# A minibinder on the helical surface of a hemerythrin-like protein

The binder covered a largely helical surface of a hemerythrin-like domain-containing protein. This surface ran from a cluster of aromatic side chains, across a nonpolar patch flanked by charged residues, to the target's N-terminus and a neighbouring acidic site.

Target sequence: MSYRDTMNFKGSRATQLLRDQHYTTVGVTEDFLDNKIDITEFLKHIDYTIKVHFSLEDVILIPAFSPFLRKYMEFEEPIRIISGEHVSVKGIFNGINKPRIYEGEQDITLTQEEIIGKGGQIAKIMLQHVYKEENGLFSLVEQYLPDPEKDRVAEQLTVKFTKLNSEYKNMPQK

Starting binder, 82 residues: DEKKYENLKFQVLLFKAQSKFFNKLQEKIKNVKSIEEKKKIILELAEELIKEFKKKFKSDEQYQKFVKEFLKFVEFMLRRVR

Modelled complex:
């Protein structure tokens, strides 16, 4: 059984755009773990996820929801955990493609085996991350974010997604 | 409002238990290749965390609700072991 086929990815308009992206990402991630796509294809999707999907969550959803959790002081832990996972994925990903250059020192480059291993680390984080968002954070948003704020978030997500997705598609490939 | 607060508290505790489970599981199966051994580790870890979280709940009713929801999550994990 797969994550994609057993999760329903349905919510209010406040989260639906992000859940649609989760459906795609879970599928790509599981395909990589099942050797149906290679590391290059997987990492291209992770680059997109970092630049588009994480940005939507970090810039729009989390800042909109965090104040409602802070009302109850001890309840920001889900946000801290989710945001920390964004940082972890970004860190692992950036480490794959950023050789360290010091004056008088050689570049540090990873072998193909090391790259595939780091891709595997990202894949495992992503599946857990999506599960926690779908069944935890997004469920809390559905239950506790007021309707006017849900409407505002839905609009902001649509506008920001359109911009980020267009910008990503126009980026030079490297 | 009191009911909303208690439900939010319950959901946050469930989230924390699931997150702790994921983190501990990754360390425990880091070098494990056998699917059967991974499943054994999942079950052992689930039992450990269920016991650890008992003190977080004021009533047996809330604790039993937590156990039920957490075991649904564990079943989800068991079906997807690679």
């Amino acid at each position: 059984m797969s994550y994609r086929d057993t999760m329903n990815f349905k919510g209010s308009r406040a989260t639906q755009l992000l859940r649609d992206q989760h459906y795609t990402t879970v599928g790509v991630t599981e395909d990589f773990l099942d050797n149906k796509i290679d590391i290059t294809e997987f990492l291209k999707h992770i680059d997109y996820t970092i630049k588009v999907h994480f940005s939507l969550e970090d810039v729009i959803l989390i800042p909109a929801f965090s104040p409602f959790l802070r009302k109850y002081m001890e309840f920001e832990e889900p946000i801290r955990i989710i945001s920390g996972e964004h940082v972890s994925v970004k860190g692992i990903f950036n480490g794959i493609n950023k050789p360290r250059i010091y004056e008088g020192e050689q570049d540090i480059t990873l072998t193909q085996e090391e790259i595939i291993g780091k891709g595997g680390q990202i894949a495992k984080i992503m599946l857990q991350h999506v599960y926690k968002e779908e069944n935890g954070l997004f469920s809390l948003v559905e239950q506790y974010l007021p309707d006017p704020e849900k409407d505002r978030v839905a609009e902001q997500l649509t506008v920001k997604f359109t911009k980020l997705n267009s910008e990503y598609k126009n980026m030079p490939q490297k | 409002d009191e009911k909303k607060y208690e439900n939010l508290k319950f959901q946050v505790l469930l989230f924390k238990a699931q997150s702790k489970f994921f983190n501990k599981l990754q360390e425990k199966i880091k070098n494990v290749k056998s699917i059967e051994e991974k499943k054994k580790i999942i079950l052992e870890l689930a039992e450990e965390l269920i016991k650890e979280f008992k003190k977080k709940f004021k009533s047996d009713e809330q604790y039993q609700k937590f156990v039920k929801e957490f075991l649904k999550f564990v079943e989800f994990m068991l079906r997807r072991v690679r």

All structures and shifts in binding were computed from predicted interfaces, and none was measured.

Helix 1 of the binder placed L8 among target L69, Y72, F75, L140 and Y144, and F15 against the patch around target P78, I81 and I82. Helix 3 reached target Y131 and the N-terminal segment, while binder R82 paired with target E30 and D34. Each round altered the baseline, meaning the best design up to that point. All changes were made in the binder.

## Side chains along helices 1 and 3

In round 1, F22→L + R80→L gave a design expected to be a much weaker binder. L22 still lay against target Q128 and K132. R80 had touched target M1, S2, Y3 and T6 and hydrogen-bonded to T6 and the S2 backbone, whereas L80 retained only Y3. The hydrogen bond from binder S19 to target K132 also disappeared. Either the lost aromatic ring or the lost polar group could have been costly, and the starting design remained the baseline.

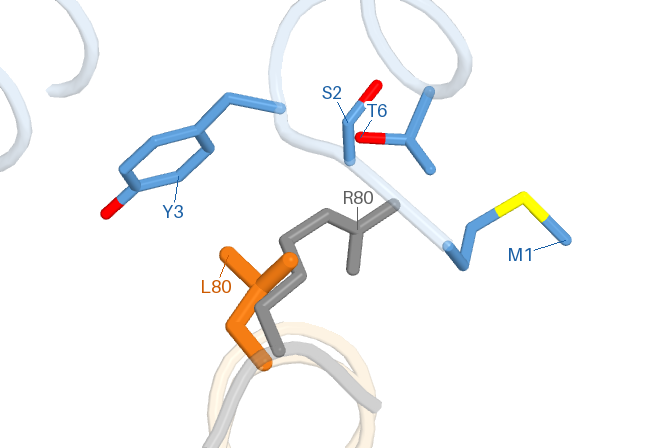
Binder change R80→L beside target M1, S2, Y3 and T6, with the old side chain in gray, the new one in orange and target residues in blue. Dashes in these pictures mark polar contacts in a single prediction; only those that persist from model to model count as bonds in the text.

Round 2 combined K16→N + F22→W, and predicted binding was about the same. N16 touched target E77 as the lysine had. W22 stayed on target Q128 and exchanged K132 for I125, suggesting that this site had room for a larger aromatic ring. Neither change was kept.

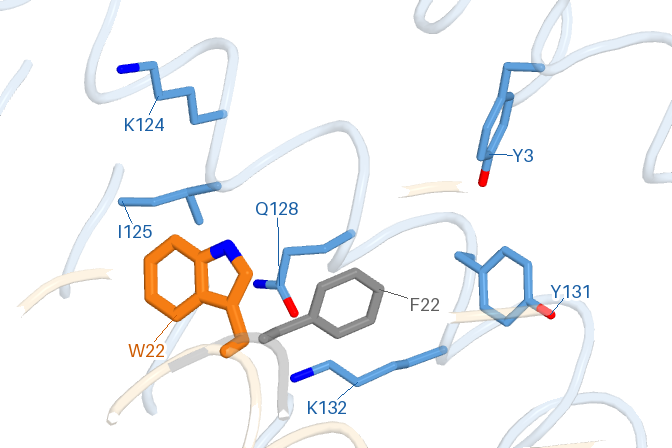
Binder change F22→W near target K124, I125, Q128, Y131 and K132.

A weaker binder was expected from round 3, K4→I + F73→G + R82→V. I4 lost a backbone hydrogen bond to target Y144 but added contact with Y72. G73 offered target Y131 a backbone hydrogen bond in place of a ring, and V82 gave up the salt bridges to target E30 and D34 without forming any steady contact. The binder also shifted on the surface. Lost charge pairing and a flexible glycine within helix 3 were both plausible causes, and the set was discarded.

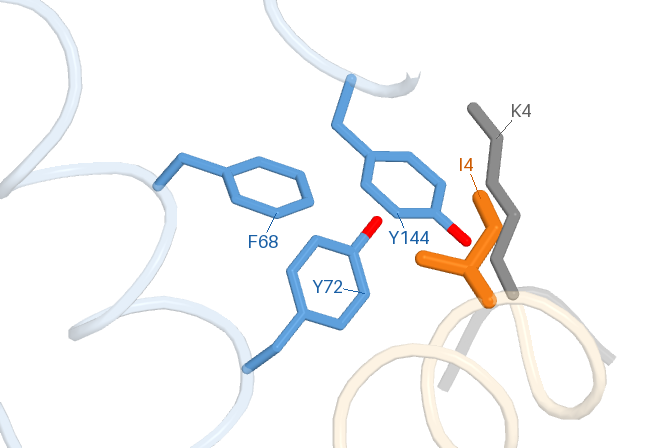
Binder change K4→I beside target F68, Y72 and Y144.

The round 4 design, K9→F + S19→W, was expected to be a far weaker binder and was dropped. In the baseline, binder K9 rested on target F75, while S19 touched target I81 and hydrogen-bonded to K132. The variant could not be placed reliably, so its contacts were unknown. Tryptophan may have been too bulky for the serine's place, although its effect was not separated from that of F9.

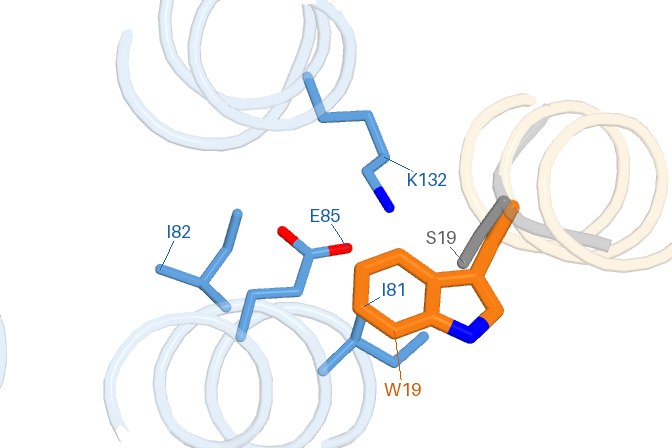
Binder change S19→W, with the variant laid onto the earlier design's pose, near target I81, I82, E85 and K132.

## Around target Y131

Round 5 made the single change F73→D, yielding what was expected to be a much weaker binder. The aspartate hydrogen-bonded to target Y131, against which the phenylalanine had lain. Nearby, binder F76 lost target M7, and R80 traded its hydrogen bond with target T6 for polar contacts with M1 and E30. These new bonds apparently could not replace the aromatic contact, perhaps because a carboxylate is costly to withdraw from water. F73 was retained.

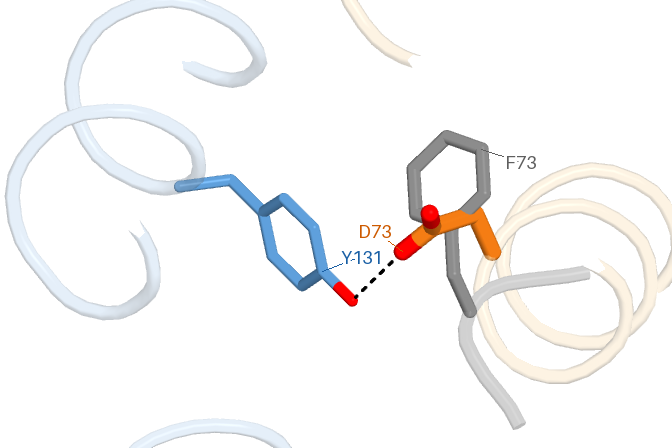
Binder change F73→D next to target Y131.

With F76→M in round 6, the design was expected to be a weaker binder. M76 still met target Y3 and Y131 but touched T6 instead of M7, while binder R80 left target T6 and paired with E30. Since both side chains were nonpolar, the result suggested that a flat, rigid ring suited the tyrosines better than a flexible chain. The baseline stood.

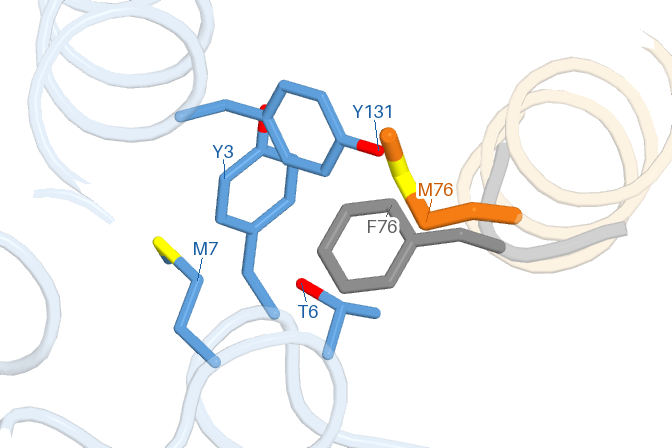
Binder change F76→M among target Y3, T6, M7 and Y131.

Round 7 introduced Q18→G, and a much weaker binder was expected. Q18 had only grazed target Y131, and G18 made no steady contact, so direct interactions explained little. Glycine may have loosened helix 1, which would fit the loss of contact between binder F22 and target K132. The glutamine stayed.

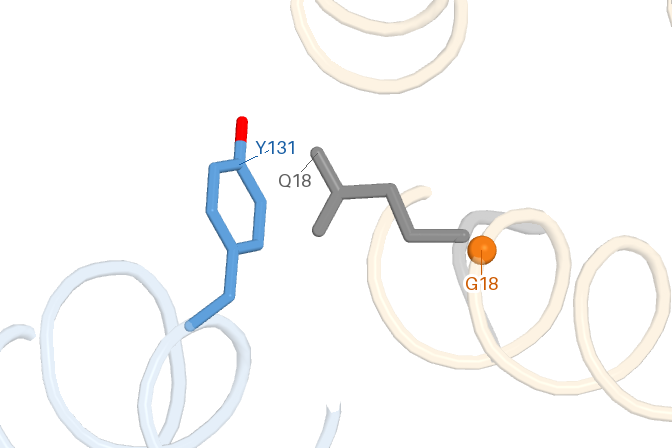
Binder change Q18→G near target Y131.

## The nonpolar patch and target E77

K16→R, in round 8, was expected to make a stronger binder. Lysine had simply rested against target E77, whereas arginine kept that contact and added a salt bridge. Its longer reach and broad guanidinium group probably met the carboxylate more readily. This reading also fitted round 2, where asparagine had no salt bridge to lose. The R16 design became the baseline.

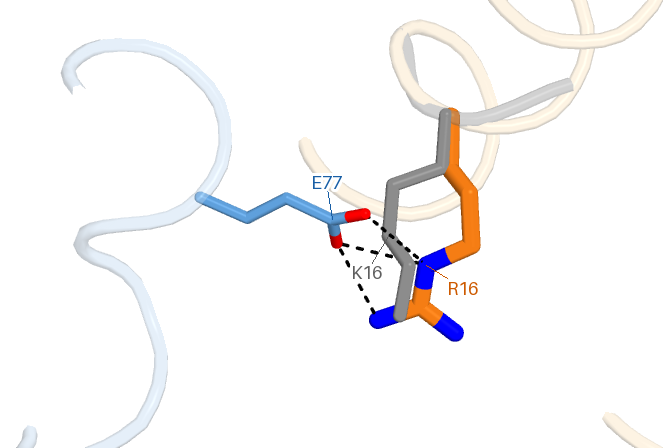
Binder change K16→R beside target E77.

Round 9 tested F15→K, which was expected to be a far weaker binder. F15 had nestled against target P78, I81, I82, K132 and G136, and with lysine no dependable arrangement of the complex emerged. A charged amine was probably a poor fit for this mostly nonpolar site, especially beside target K132. The change was rejected.

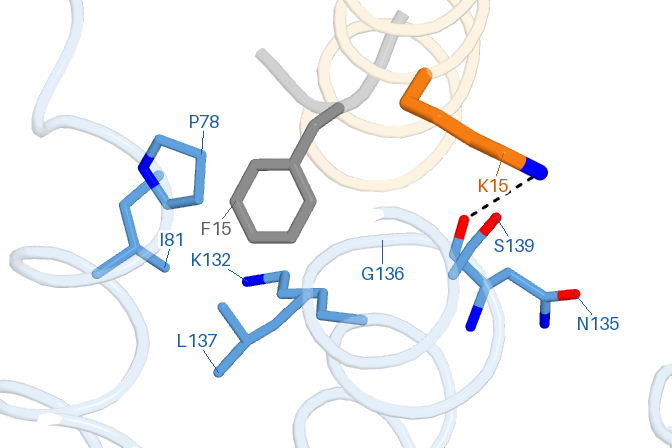
Binder change F15→K among target P78, I81, K132, G136 and L137.

## The edge at target Y144

In round 10, K4→E left the design expected to be a comparable binder. E4 still leaned on target Y144, though without the backbone hydrogen bond, and binder Y5 gained a hydrogen bond to target E74. The sign of the charge at position 4 seemed to matter little, and the change was not adopted.

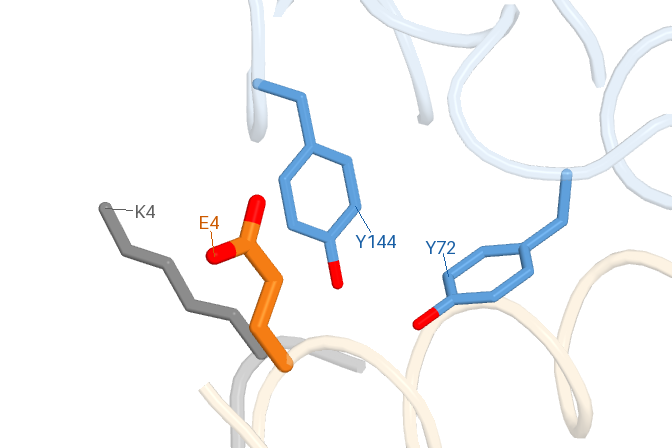
Binder change K4→E near target Y72 and Y144.

Round 11 tried K4→R, and neither a stronger nor a weaker binder was expected. Arginine reproduced both the lysine's contact with target Y144 and its backbone hydrogen bond. None of the charged side chains at this position had found a salt bridge, which may explain their similarity. The baseline kept K4.

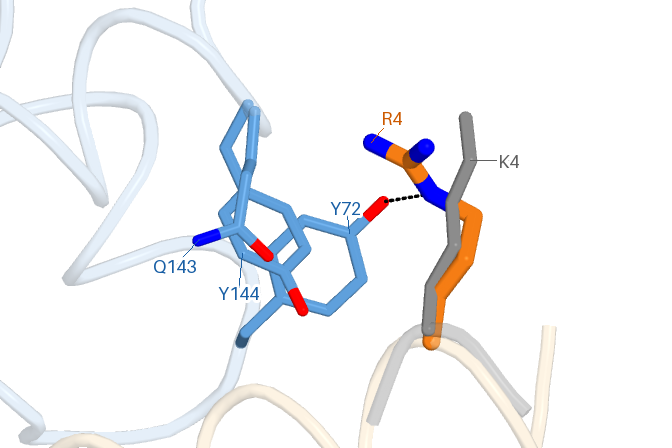
Binder change K4→R near target Y72, Q143 and Y144.

## Around target Q128 and K132

The pair Q18→I + F22→R in round 12 was expected to produce a much weaker binder. In the baseline, F22 lay across target Q128, Y131 and K132, and Q18 brushed target Y131. The variant's position was too uncertain to assign contacts. Arginine may have been repelled by target K132, or the branched isoleucine may have fitted poorly, but the round could not distinguish these. Both changes were set aside.

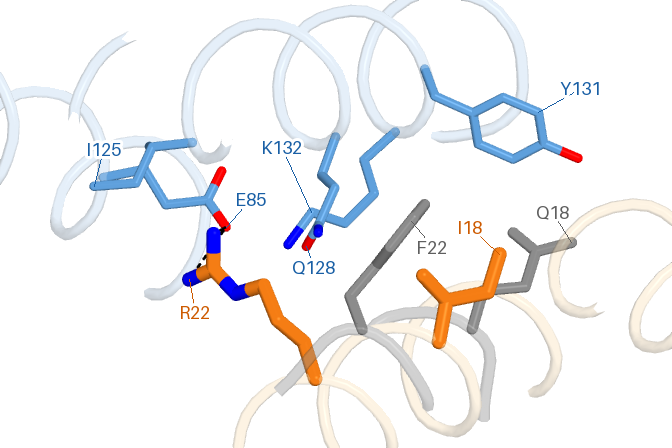
Binder changes Q18→I + F22→R near target E85, I125, Q128, Y131 and K132.

Round 13 examined F22→D alone, and the expectation was a weaker binder. D22 kept target Q128 and formed a salt bridge with K132, but it lost Y131 and sat near the like charge of target E85. Repulsion and the missing ring surface probably outweighed the new ion pair, and F22 remained.

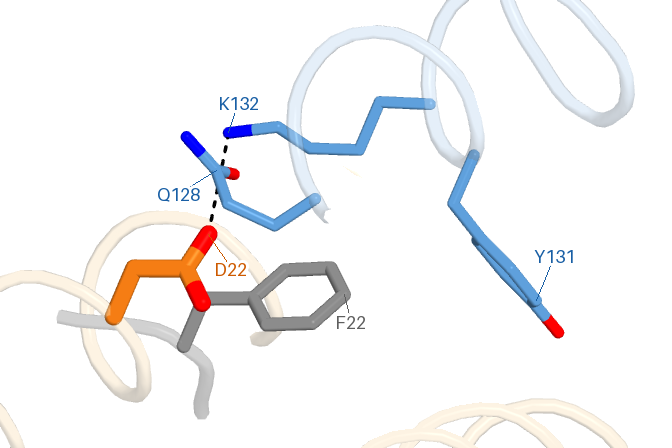
Binder change F22→D beside target Q128, Y131 and K132.

## The interface ends and the length of helix 1

Round 14 brought Y5→R + R80→H, and the design was expected to be a stronger binder. Y5 had lain against target Y72 and F75, while R5 only skimmed Y72. H80 kept target Y3, released M1, S2 and T6, and hydrogen-bonded to target E30. Along helix 1, binder K4 gained target Y72, Q18 gained target K132, and F15 exchanged target I81 for L137.

L80 had shed the same N-terminal contacts in round 1, so their loss alone was unlikely to explain that result. Histidine's bond to target E30 may have made the difference, although neither change here was tested alone. Both entered the baseline.

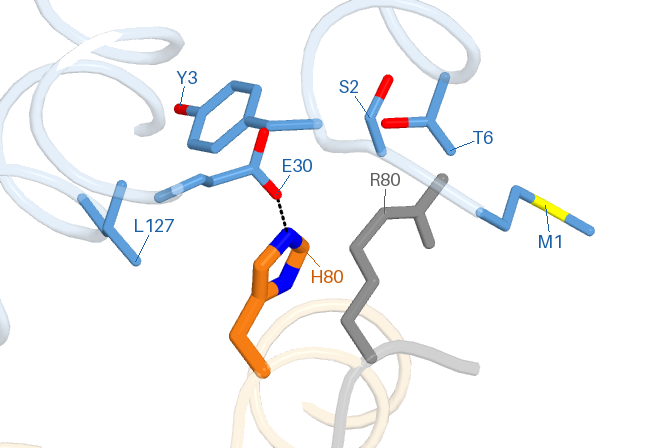
Binder change R80→H among target M1, S2, Y3, T6 and E30.

After S19→T in round 15, a binder of similar strength was expected. Threonine preserved the contact with target I81 and added a hydrogen bond to K132, while binder F15 moved from target L137 back to I81. The site seemed to accept an extra methyl group without profiting from it, and S19 stayed.

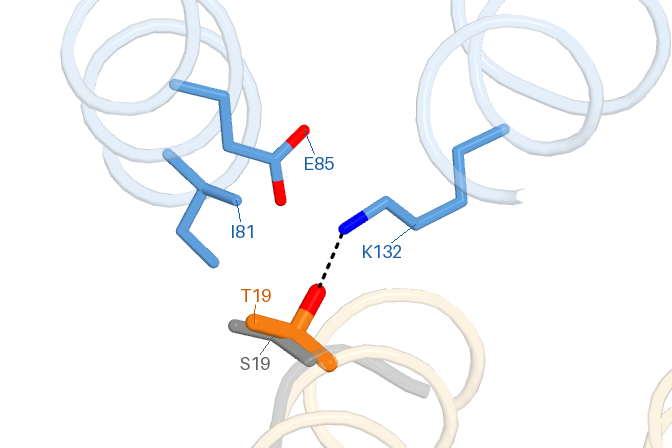
Binder change S19→T near target I81, E85 and K132.

Round 16 joined K4→I + V12→S + Q26→M, giving what was expected to be a stronger binder. I4 added target F68 to the lysine's contacts with Y72 and Y144, setting a nonpolar side chain among aromatic rings. S12 replaced valine's contacts with target F75, E77 and P78 by a hydrogen bond to E77. M26 settled against target K124, which glutamine had scarcely reached, while binder N7 lost its hydrogen bond to target Q143. Any of the changes could have helped, and I4 had also appeared in the discarded set of round 3, so none could take sole credit. All three were carried forward.

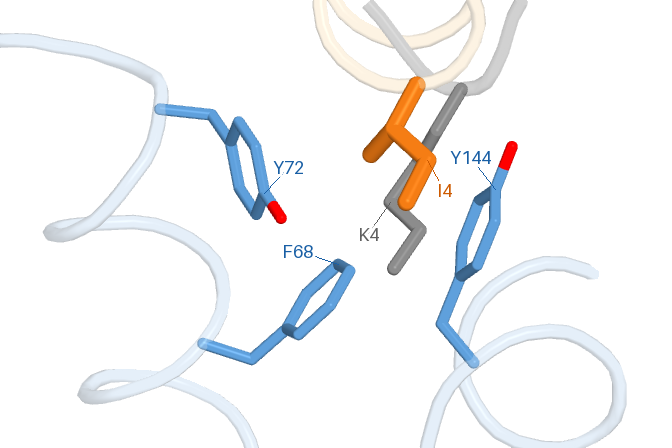
Binder change K4→I among target F68, Y72 and Y144.

## The whole interface

The round 16 design was the best overall and was expected to be a much stronger binder than the start. It carried K4→I + Y5→R + V12→S + K16→R + Q26→M + R80→H, and its interface was predicted with confidence.

Final binder: DEKIRENLKFQSLLFRAQSKFFNKLMEKIKNVKSIEEKKKIILELAEELIKEFKKKFKSDEQYQKFVKEFLKFVEFMLRHVR

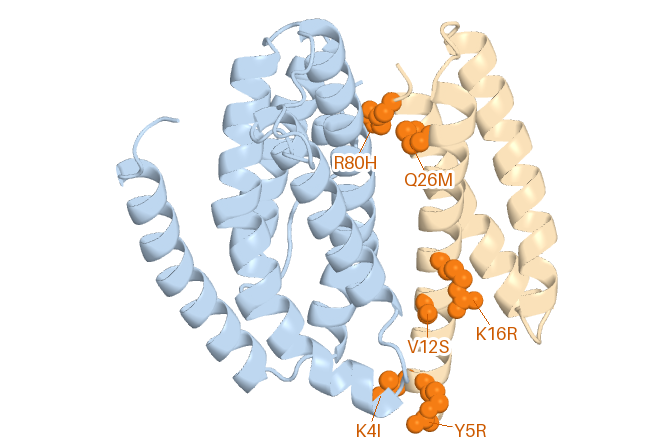
The final complex, with the target in pale blue, the binder in pale orange and side chains that differ from the start as orange spheres.

The predictions favored a binder with an aromatic core: F15 on the patch around target P78 and I82, a ring at position 22 beside target Q128, and F73 and F76 around target Y131. Binder L8 lay among target L69, Y72, L140 and Y144 but was never varied. Around this core, they favored polar partners for the target's acidic residues. Arginine at position 16, facing target E77, was the only gain traced to a single change. Support for S12 at target E77, H80 at target E30 and R82 at target E30 and D34 came only from combined changes, as did support for R5 and for nonpolar side chains at positions 4 and 26.

The predictions disfavored replacing the core rings with charged side chains, even where a new hydrogen bond or salt bridge formed. They also argued against methionine at position 76, glycine within the contacting helices and, less certainly, a bulky side chain at position 19, where serine and threonine served about equally.